# A helical minibinder against a Photobacterium tRNA nucleotidyltransferase

This site on the Photobacterium tRNA nucleotidyltransferase posed a mixed chemical problem: one 70-residue binder had to accommodate clustered carboxylates, aromatic side chains and exposed loop backbone. All structures and binding effects described here were computed, and none were measured.

Target: MTADKVIQIYSLFQQSAITVWIDGGWGIDALLGQQTRNHSDLDIVIQVHDVEKAIHILQEKGYMKQAEANVGDHNFVMIGDTDQIDFHVICFDDDGKGIYGPPDKNVFYPDYAFGHSGEIKGLTVNCISPQYQLESHSGYALRPCDFLDTQRLCEEFQLPVPCWLEPLS

Starting binder: MSEERRREQQMIEEQMEKNFRARLKMLKEELEYLKKSGASEEAIQETENKINHLIHRYEHGLRKVEREFR

A model of the two together, with the target as the first chain:
Amino acid sequence: MTADKVIQIYSLFQQSAITVWIDGGWGIDALLGQQTRNHSDLDIVIQVHDVEKAIHILQEKGYMKQAEANVGDHNFVMIGDTDQIDFHVICFDDDGKGIYGPPDKNVFYPDYAFGHSGEIKGLTVNCISPQYQLESHSGYALRPCDFLDTQRLCEEFQLPVPCWLEPLS
Amino acid sequence: MSEERRREQQMIEEQMEKNFRARLKMLKEELEYLKKSGASEEAIQETENKINHLIHRYEHGLRKVEREFR
């Protein structure tokens, strides 16, 4: 997933009035204002009412929704020739939380996850916030790139270094 | 897929499971402490939300690893 591809996809969604927030590794690089490493995929957060149109746009660009065991409609991948796009589907509640998945699980993006922007090759893009990016990396196995991503994020935004990252400081 | 790639995938998944189990244990112990100490429903719900979020992120991470090694 190249920076030029991210810009192309994001701009197509903007032109179609589809709001997305860049998440994951590209989201962190966008917040930092520079590409720090290669990325195999693009993670996007998108509202449920925009999903069908977004899939259609990406199908016209040669992406195909991957057929998987029923993991729910809120998280799926669209596979391209050399890259992939990972969809995180939300529905905003009255408190500004992005409800993510089955309502009875109460998994959500908090309100402070939204309202941030970053830059990819001069394009301003909506991003998941630095604070929520850091919180969402806690408690699972981090690849070497995930540790580096979160370290860069803490340094750039002066975030408190979490305990699961302290042995690397 | 080569045997080296299968071993690499297994090592990553084993590390992810180990970290998941350790973090889950910590959150479950925190939840029990909050319930025993008479914490507010909001504090209890917040910790329950962290547990559900952790499970979701772990499951999603496993799917990402499986796609990477296909």

The starting binder, the initial lead, laid its first helix against the target's G139–A141 loop, while its second ran from the target's N106 toward D41 and D43. Below, residues belong to the binder unless assigned to the target.

## The aromatic edge

Adding R23T/R57Q was predicted to leave binding about the same, and the starting binder stayed the lead. T23 still met target G139. Q57 kept contact with target Y140 but lost arginine's hydrogen bonds to target Y132 and the S136 backbone, suggesting that those bonds contributed little.

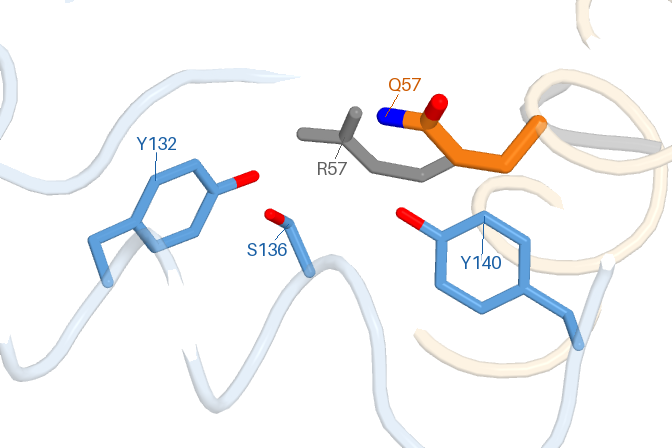
R57Q beside target Y132, S136 and Y140, with the old side chain gray, the new one orange and target residues blue. Here and below, any dashes link polar atoms that lie close in one sampled model; the text counts only contacts that most of the models share.

With M16Y/R57F/G61A installed, the binder was modelled as far superior, and it became the current lead. M16 had reached only target A141, whereas Y16 also lay against Y140 and R143. F57 traded hydrogen bonds for packing against target Y132, E135 and S136, and A61 added a contact with target Y140. K64 gained a salt bridge to target D86, while H56 lost its hydrogen bond to target Y100. Greater nonpolar burial plausibly helped, though no single mutation could be credited.

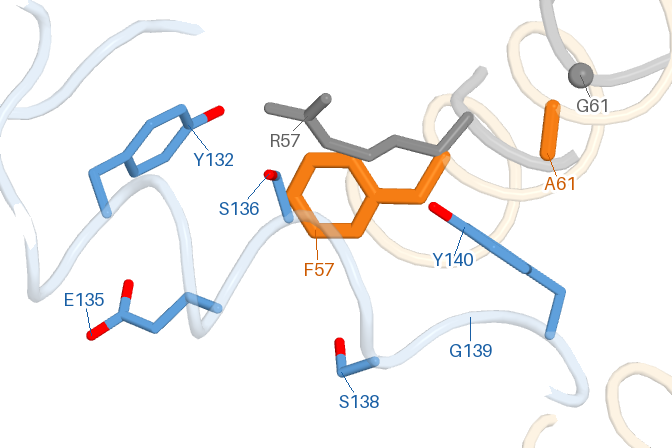
R57F and G61A near target Y132, E135, S136 and Y140.

## The flanking loops

The F20H/N52Y/E68S mutant's affinity was estimated to be far below the current lead's, and no reliable placement emerged. F20 had only grazed target G139, N52 had hydrogen-bonded to the target K105 backbone, and E68 had paired with target R143. Serine could not replace that charge, which may have mattered.

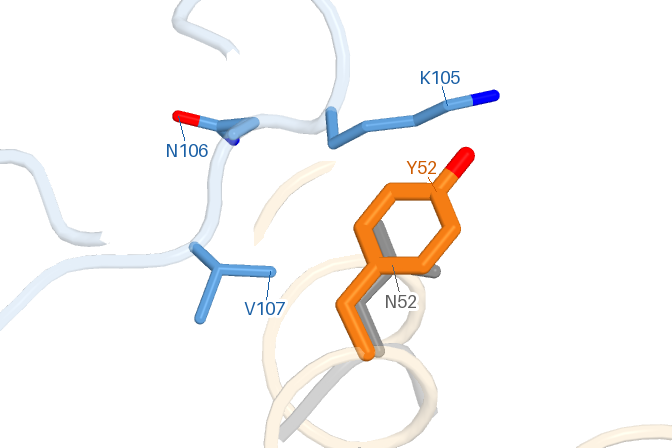
N52Y near target K105, N106 and V107.

Q15I/Y16E/R67W made for a far worse predicted binder, with no dependable bound structure. Q15 had been marginal, but the mutant also gave up Y16's ring against the target's Y140–R143 loop and R67's salt bridges to target E68 and D86. Either loss could have been costly.

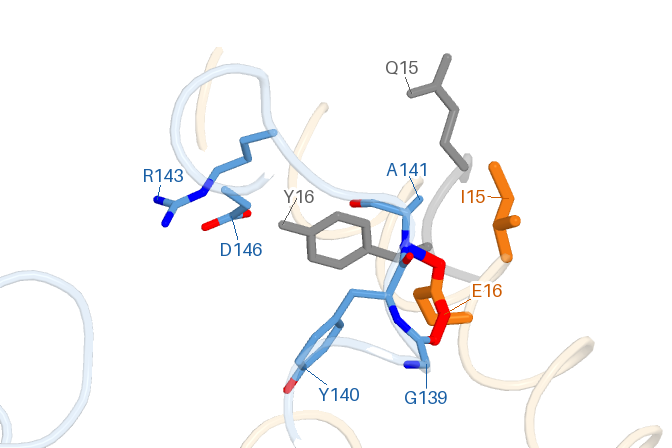
Y16E and Q15I near target Y140, A141 and R143.

Q15L/N49R was expected to bind more weakly than the current lead. Both original residues had made only glancing contact, whereas L15 rested against target L142 and R49 against target F108. F57 exchanged target E135 for Y140. These contacts did not readily explain the decline.

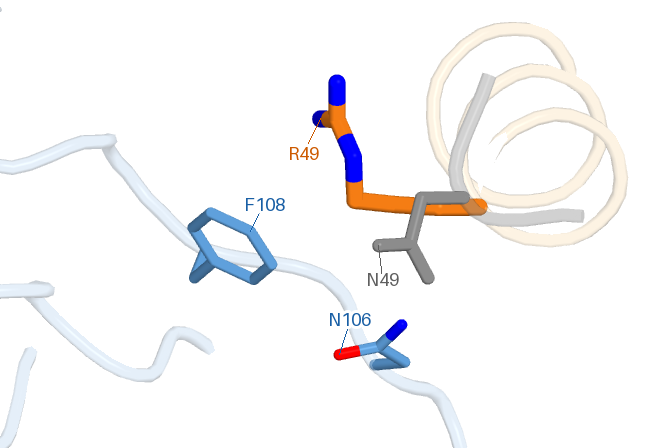
N49R beside target N106 and F108.

## The acidic cluster and its surroundings

Adding R63H/K64R/R70Q weakened predicted binding sharply. H63 stayed against target V71 but lost the hydrogen bond to target N75, while Q70 merely brushed target Q66, formerly a hydrogen-bond partner. R64 abandoned lysine's salt bridges to target D41, D43 and D86, and H60 lost its bond to target D86. The carboxylates may have suited a compact ammonium group better than a broad guanidinium.

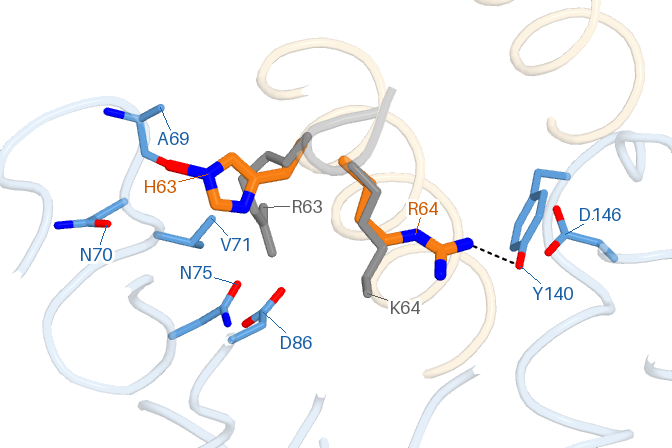
K64R and R63H near target V71, N75, D86, Y140 and D146.

With I12E/N19K installed, the binder was computed to be far inferior and could not be placed reliably. I12 had lain against target R143, and N19 against target Y140 and A141. Long, charged replacements may have fitted these close contacts poorly.

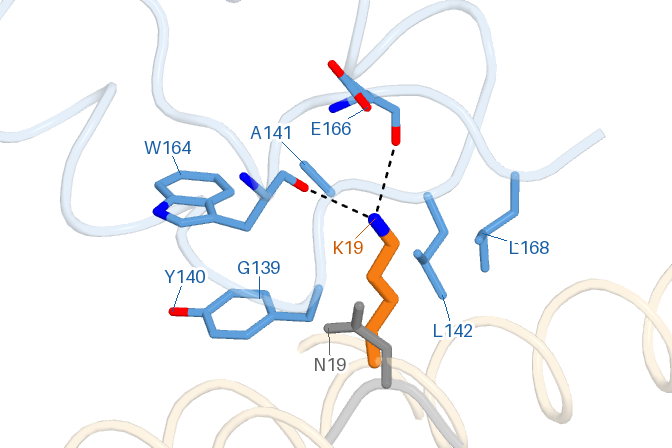
N19K near target Y140, A141 and L142.

The estimated affinity of L54F/R63Y/R67I was lower than the current lead's. F54 added target S138 to leucine's G139 contact, and Y63 moved from target V71 and N75 to A69 and V77, hydrogen-bonding to the latter's backbone. I67 retained target V77 but lost the salt bridges to target E68 and D86. The new packing apparently did not compensate.

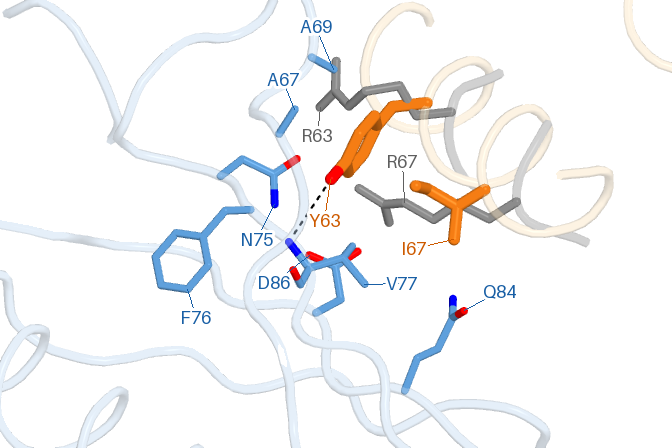
R63Y and R67I near target A69, N75, V77 and D86.

I12E/R67N/E68W made for a far worse binder in the model, with its position unresolved. It replaced both I12's packing and E68's salt bridge at target R143, and removed R67's charge from beside the target's carboxylates. Disturbing several sites at once left the cause ambiguous.

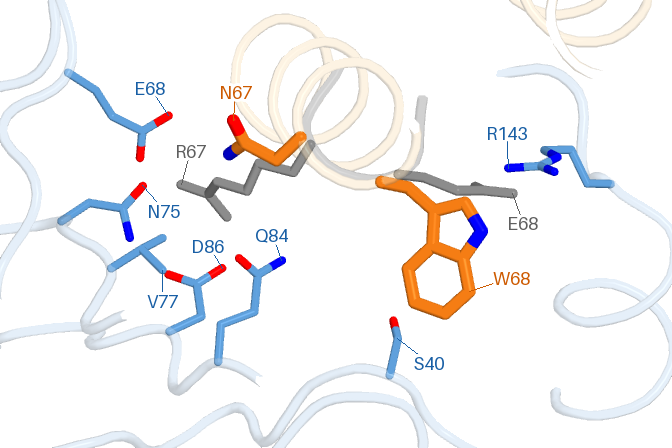
R67N and E68W, laid onto the earlier design's pose, near target E68, D86 and R143.

## The S138–R143 loop and neighboring contacts

R23W/L54M/R67M was expected to bind far more weakly than the current lead and gave no trustworthy complex. R23 had rested against target W164, and L54 against target G139. Methionine could mimic R67's aliphatic stem at target V77 but not its charge, one possible contributor.

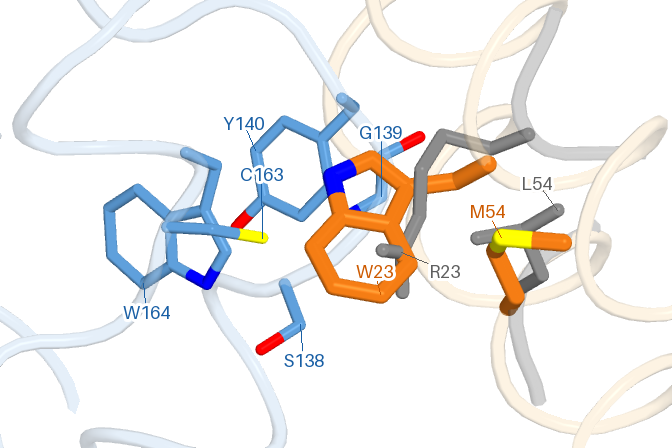
R23W and L54M near target S138, G139 and W164.

Adding Y16M/F57R/R70Q lowered predicted binding greatly. M16 and Q70 kept no stable target contact, and R57 met only target Y140 instead of phenylalanine's partners Y132, E135 and S136. Regaining H56's hydrogen bond to target Y100 did not make up the difference. This partial reversion supported a role for the aromatic pair, though R70Q confounded the comparison.

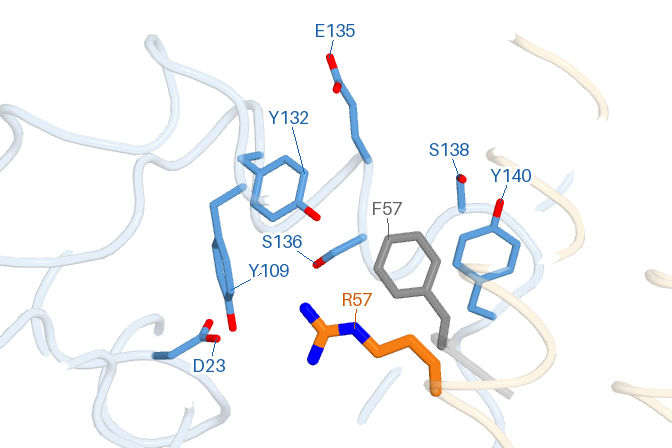
F57R near target Y132, E135, S136 and Y140.

With Q15N/Y16A/N19R installed, the binder was predicted to be far inferior. A16 lost tyrosine's hold on the loop. N15 reached target L168, while R19 left target Y140 and A141 for L142, L168 and the backbone of W164 and E166. L54 lost target G139, and F57 lost target Y132 and E135, suggesting that the binder had shifted.

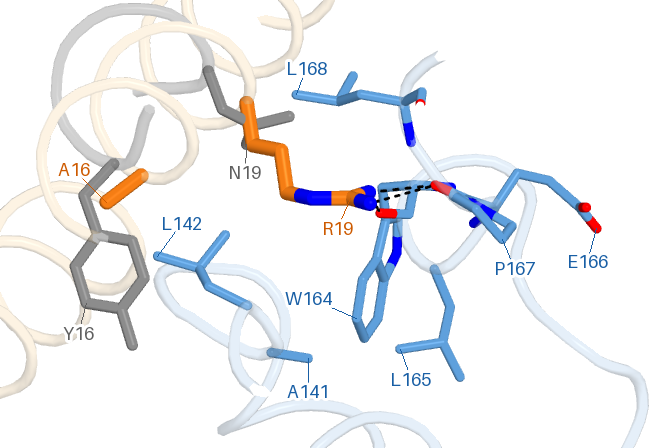
N19R and Y16A near target A141, L142, W164, E166 and L168.

The affinity of H53N/K64R/R70E was estimated to be far below the current lead's, and its docking was uncertain. H53 had packed against target V107 and F108 and hydrogen-bonded to the F108 backbone, a combination harder for asparagine to supply. K64's salt bridges and R70's hydrogen bond to target Q66 were also at stake.

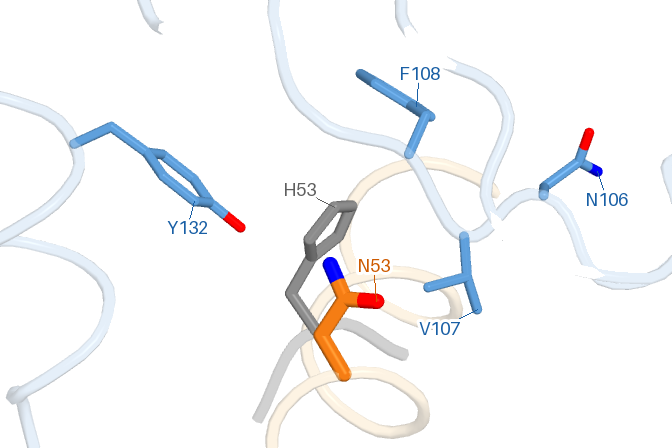
H53N near target N106, V107 and F108.

Q15E/N19A made for a far better predicted binder and became the current lead. E15 only skimmed target A141, as glutamine had, and A19 kept asparagine's contacts with target Y140 and A141. R23 gained a hydrogen bond to the target Y140 backbone and L54 reached target S138, while N52 lost its bond to target K105. The smaller alanine may have let the loop settle closer, but its effect was not separated from that of E15.

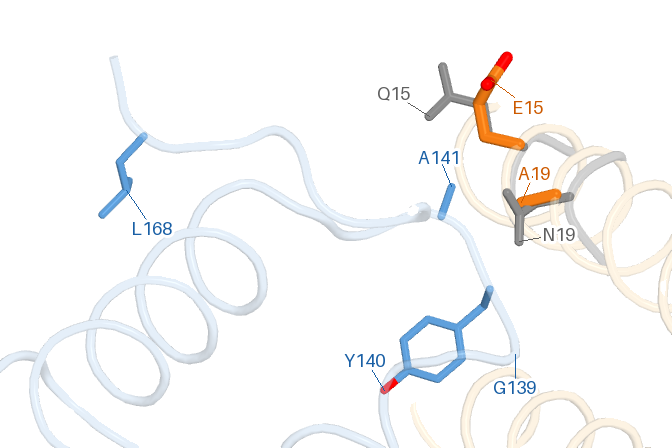
N19A and Q15E near target G139, Y140 and A141.

A19G/H53Q was expected to bind more weakly than this new lead. G19 scarcely reached target Y140 and A141. Q53 preserved the hydrogen bond to the target F108 backbone but lost histidine's packing against target V107 and F108, and L54 lost target S138. Reduced packing, perhaps with glycine's poor helix propensity, offered a plausible explanation.

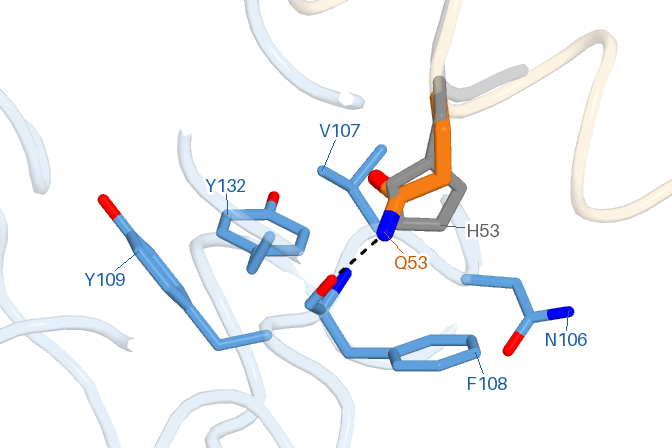
H53Q near target V107 and F108.

## The R143 contacts and adjacent sites

Adding I12K/L54M was predicted to weaken binding greatly, leaving no credible bound arrangement. Lysine put a positive charge where isoleucine had met target R143, and flexible methionine replaced the leucine against target S138 and G139. Repulsion was possible, but mutants carrying I12E had also fared badly, so losing the nonpolar side chain may have mattered more.

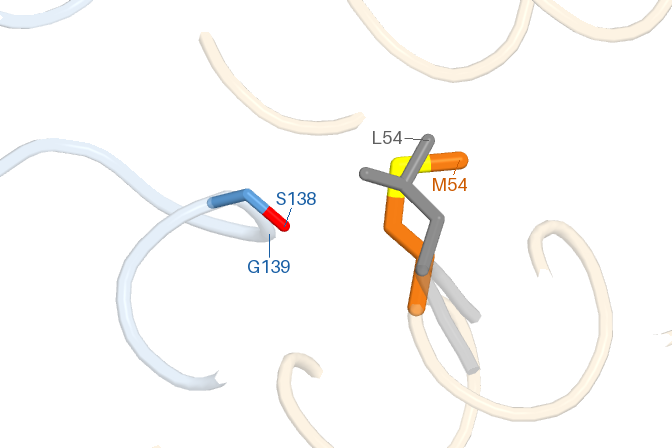
L54M beside target S138 and G139.

With R67V/E68Y installed, the binder was modelled as far inferior and lacked a well-defined placement. Neutral side chains could form neither R67's salt bridges to target E68 and D86 nor the binder E68's bridge to target R143. Charge pairing here probably helped anchor the helix.

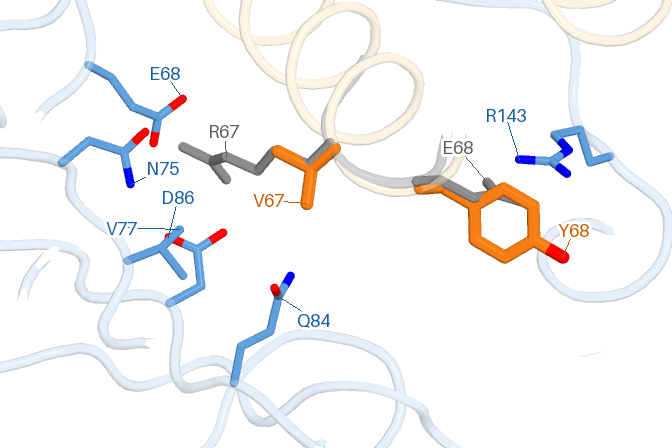
R67V and E68Y, laid onto the earlier design's pose, near target E68, V77, D86 and R143.

## What the target favored

The best design carried Q15E/M16Y/N19A/R57F/G61A. It was predicted to bind far better than the starting binder, with a confidently modelled interface.

Final binder: MSEERRREQQMIEEEYEKAFRARLKMLKEELEYLKKSGASEEAIQETENKINHLIHFYEHALRKVEREFR

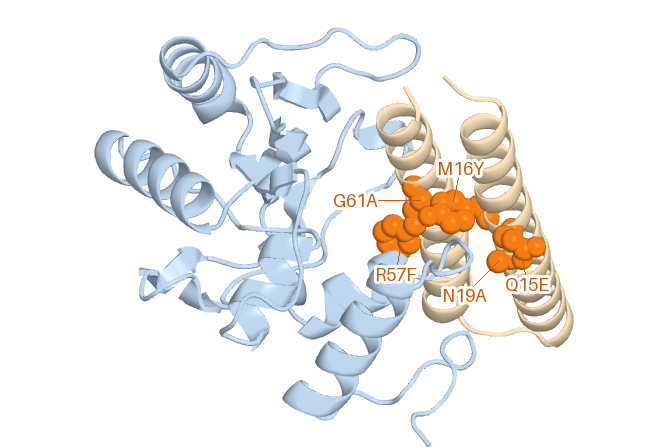
The final complex, with the target pale blue, the binder pale orange and side chains that differ from the start as orange spheres.

The predictions favored close packing around the target's Y132–R143 stretch: aromatic rings at binder positions 16 and 57, alanines at 19 and 61, and branched nonpolar residues at 12 and 54. R23 supplied hydrogen bonds to the loop backbone, and H53 combined packing with a backbone hydrogen bond at target F108.

At the charged end, they favored K64 for target D41, D43 and D86, R67 for target E68 and D86, and the binder's E68 for target R143. They disfavored mutants with charge at 12, long basic residues or glycine at 19, arginine at 64, or neutral residues at 67 and 68, even where fresh contacts appeared elsewhere. Because every mutant combined mutations, these single-position preferences remained inferences.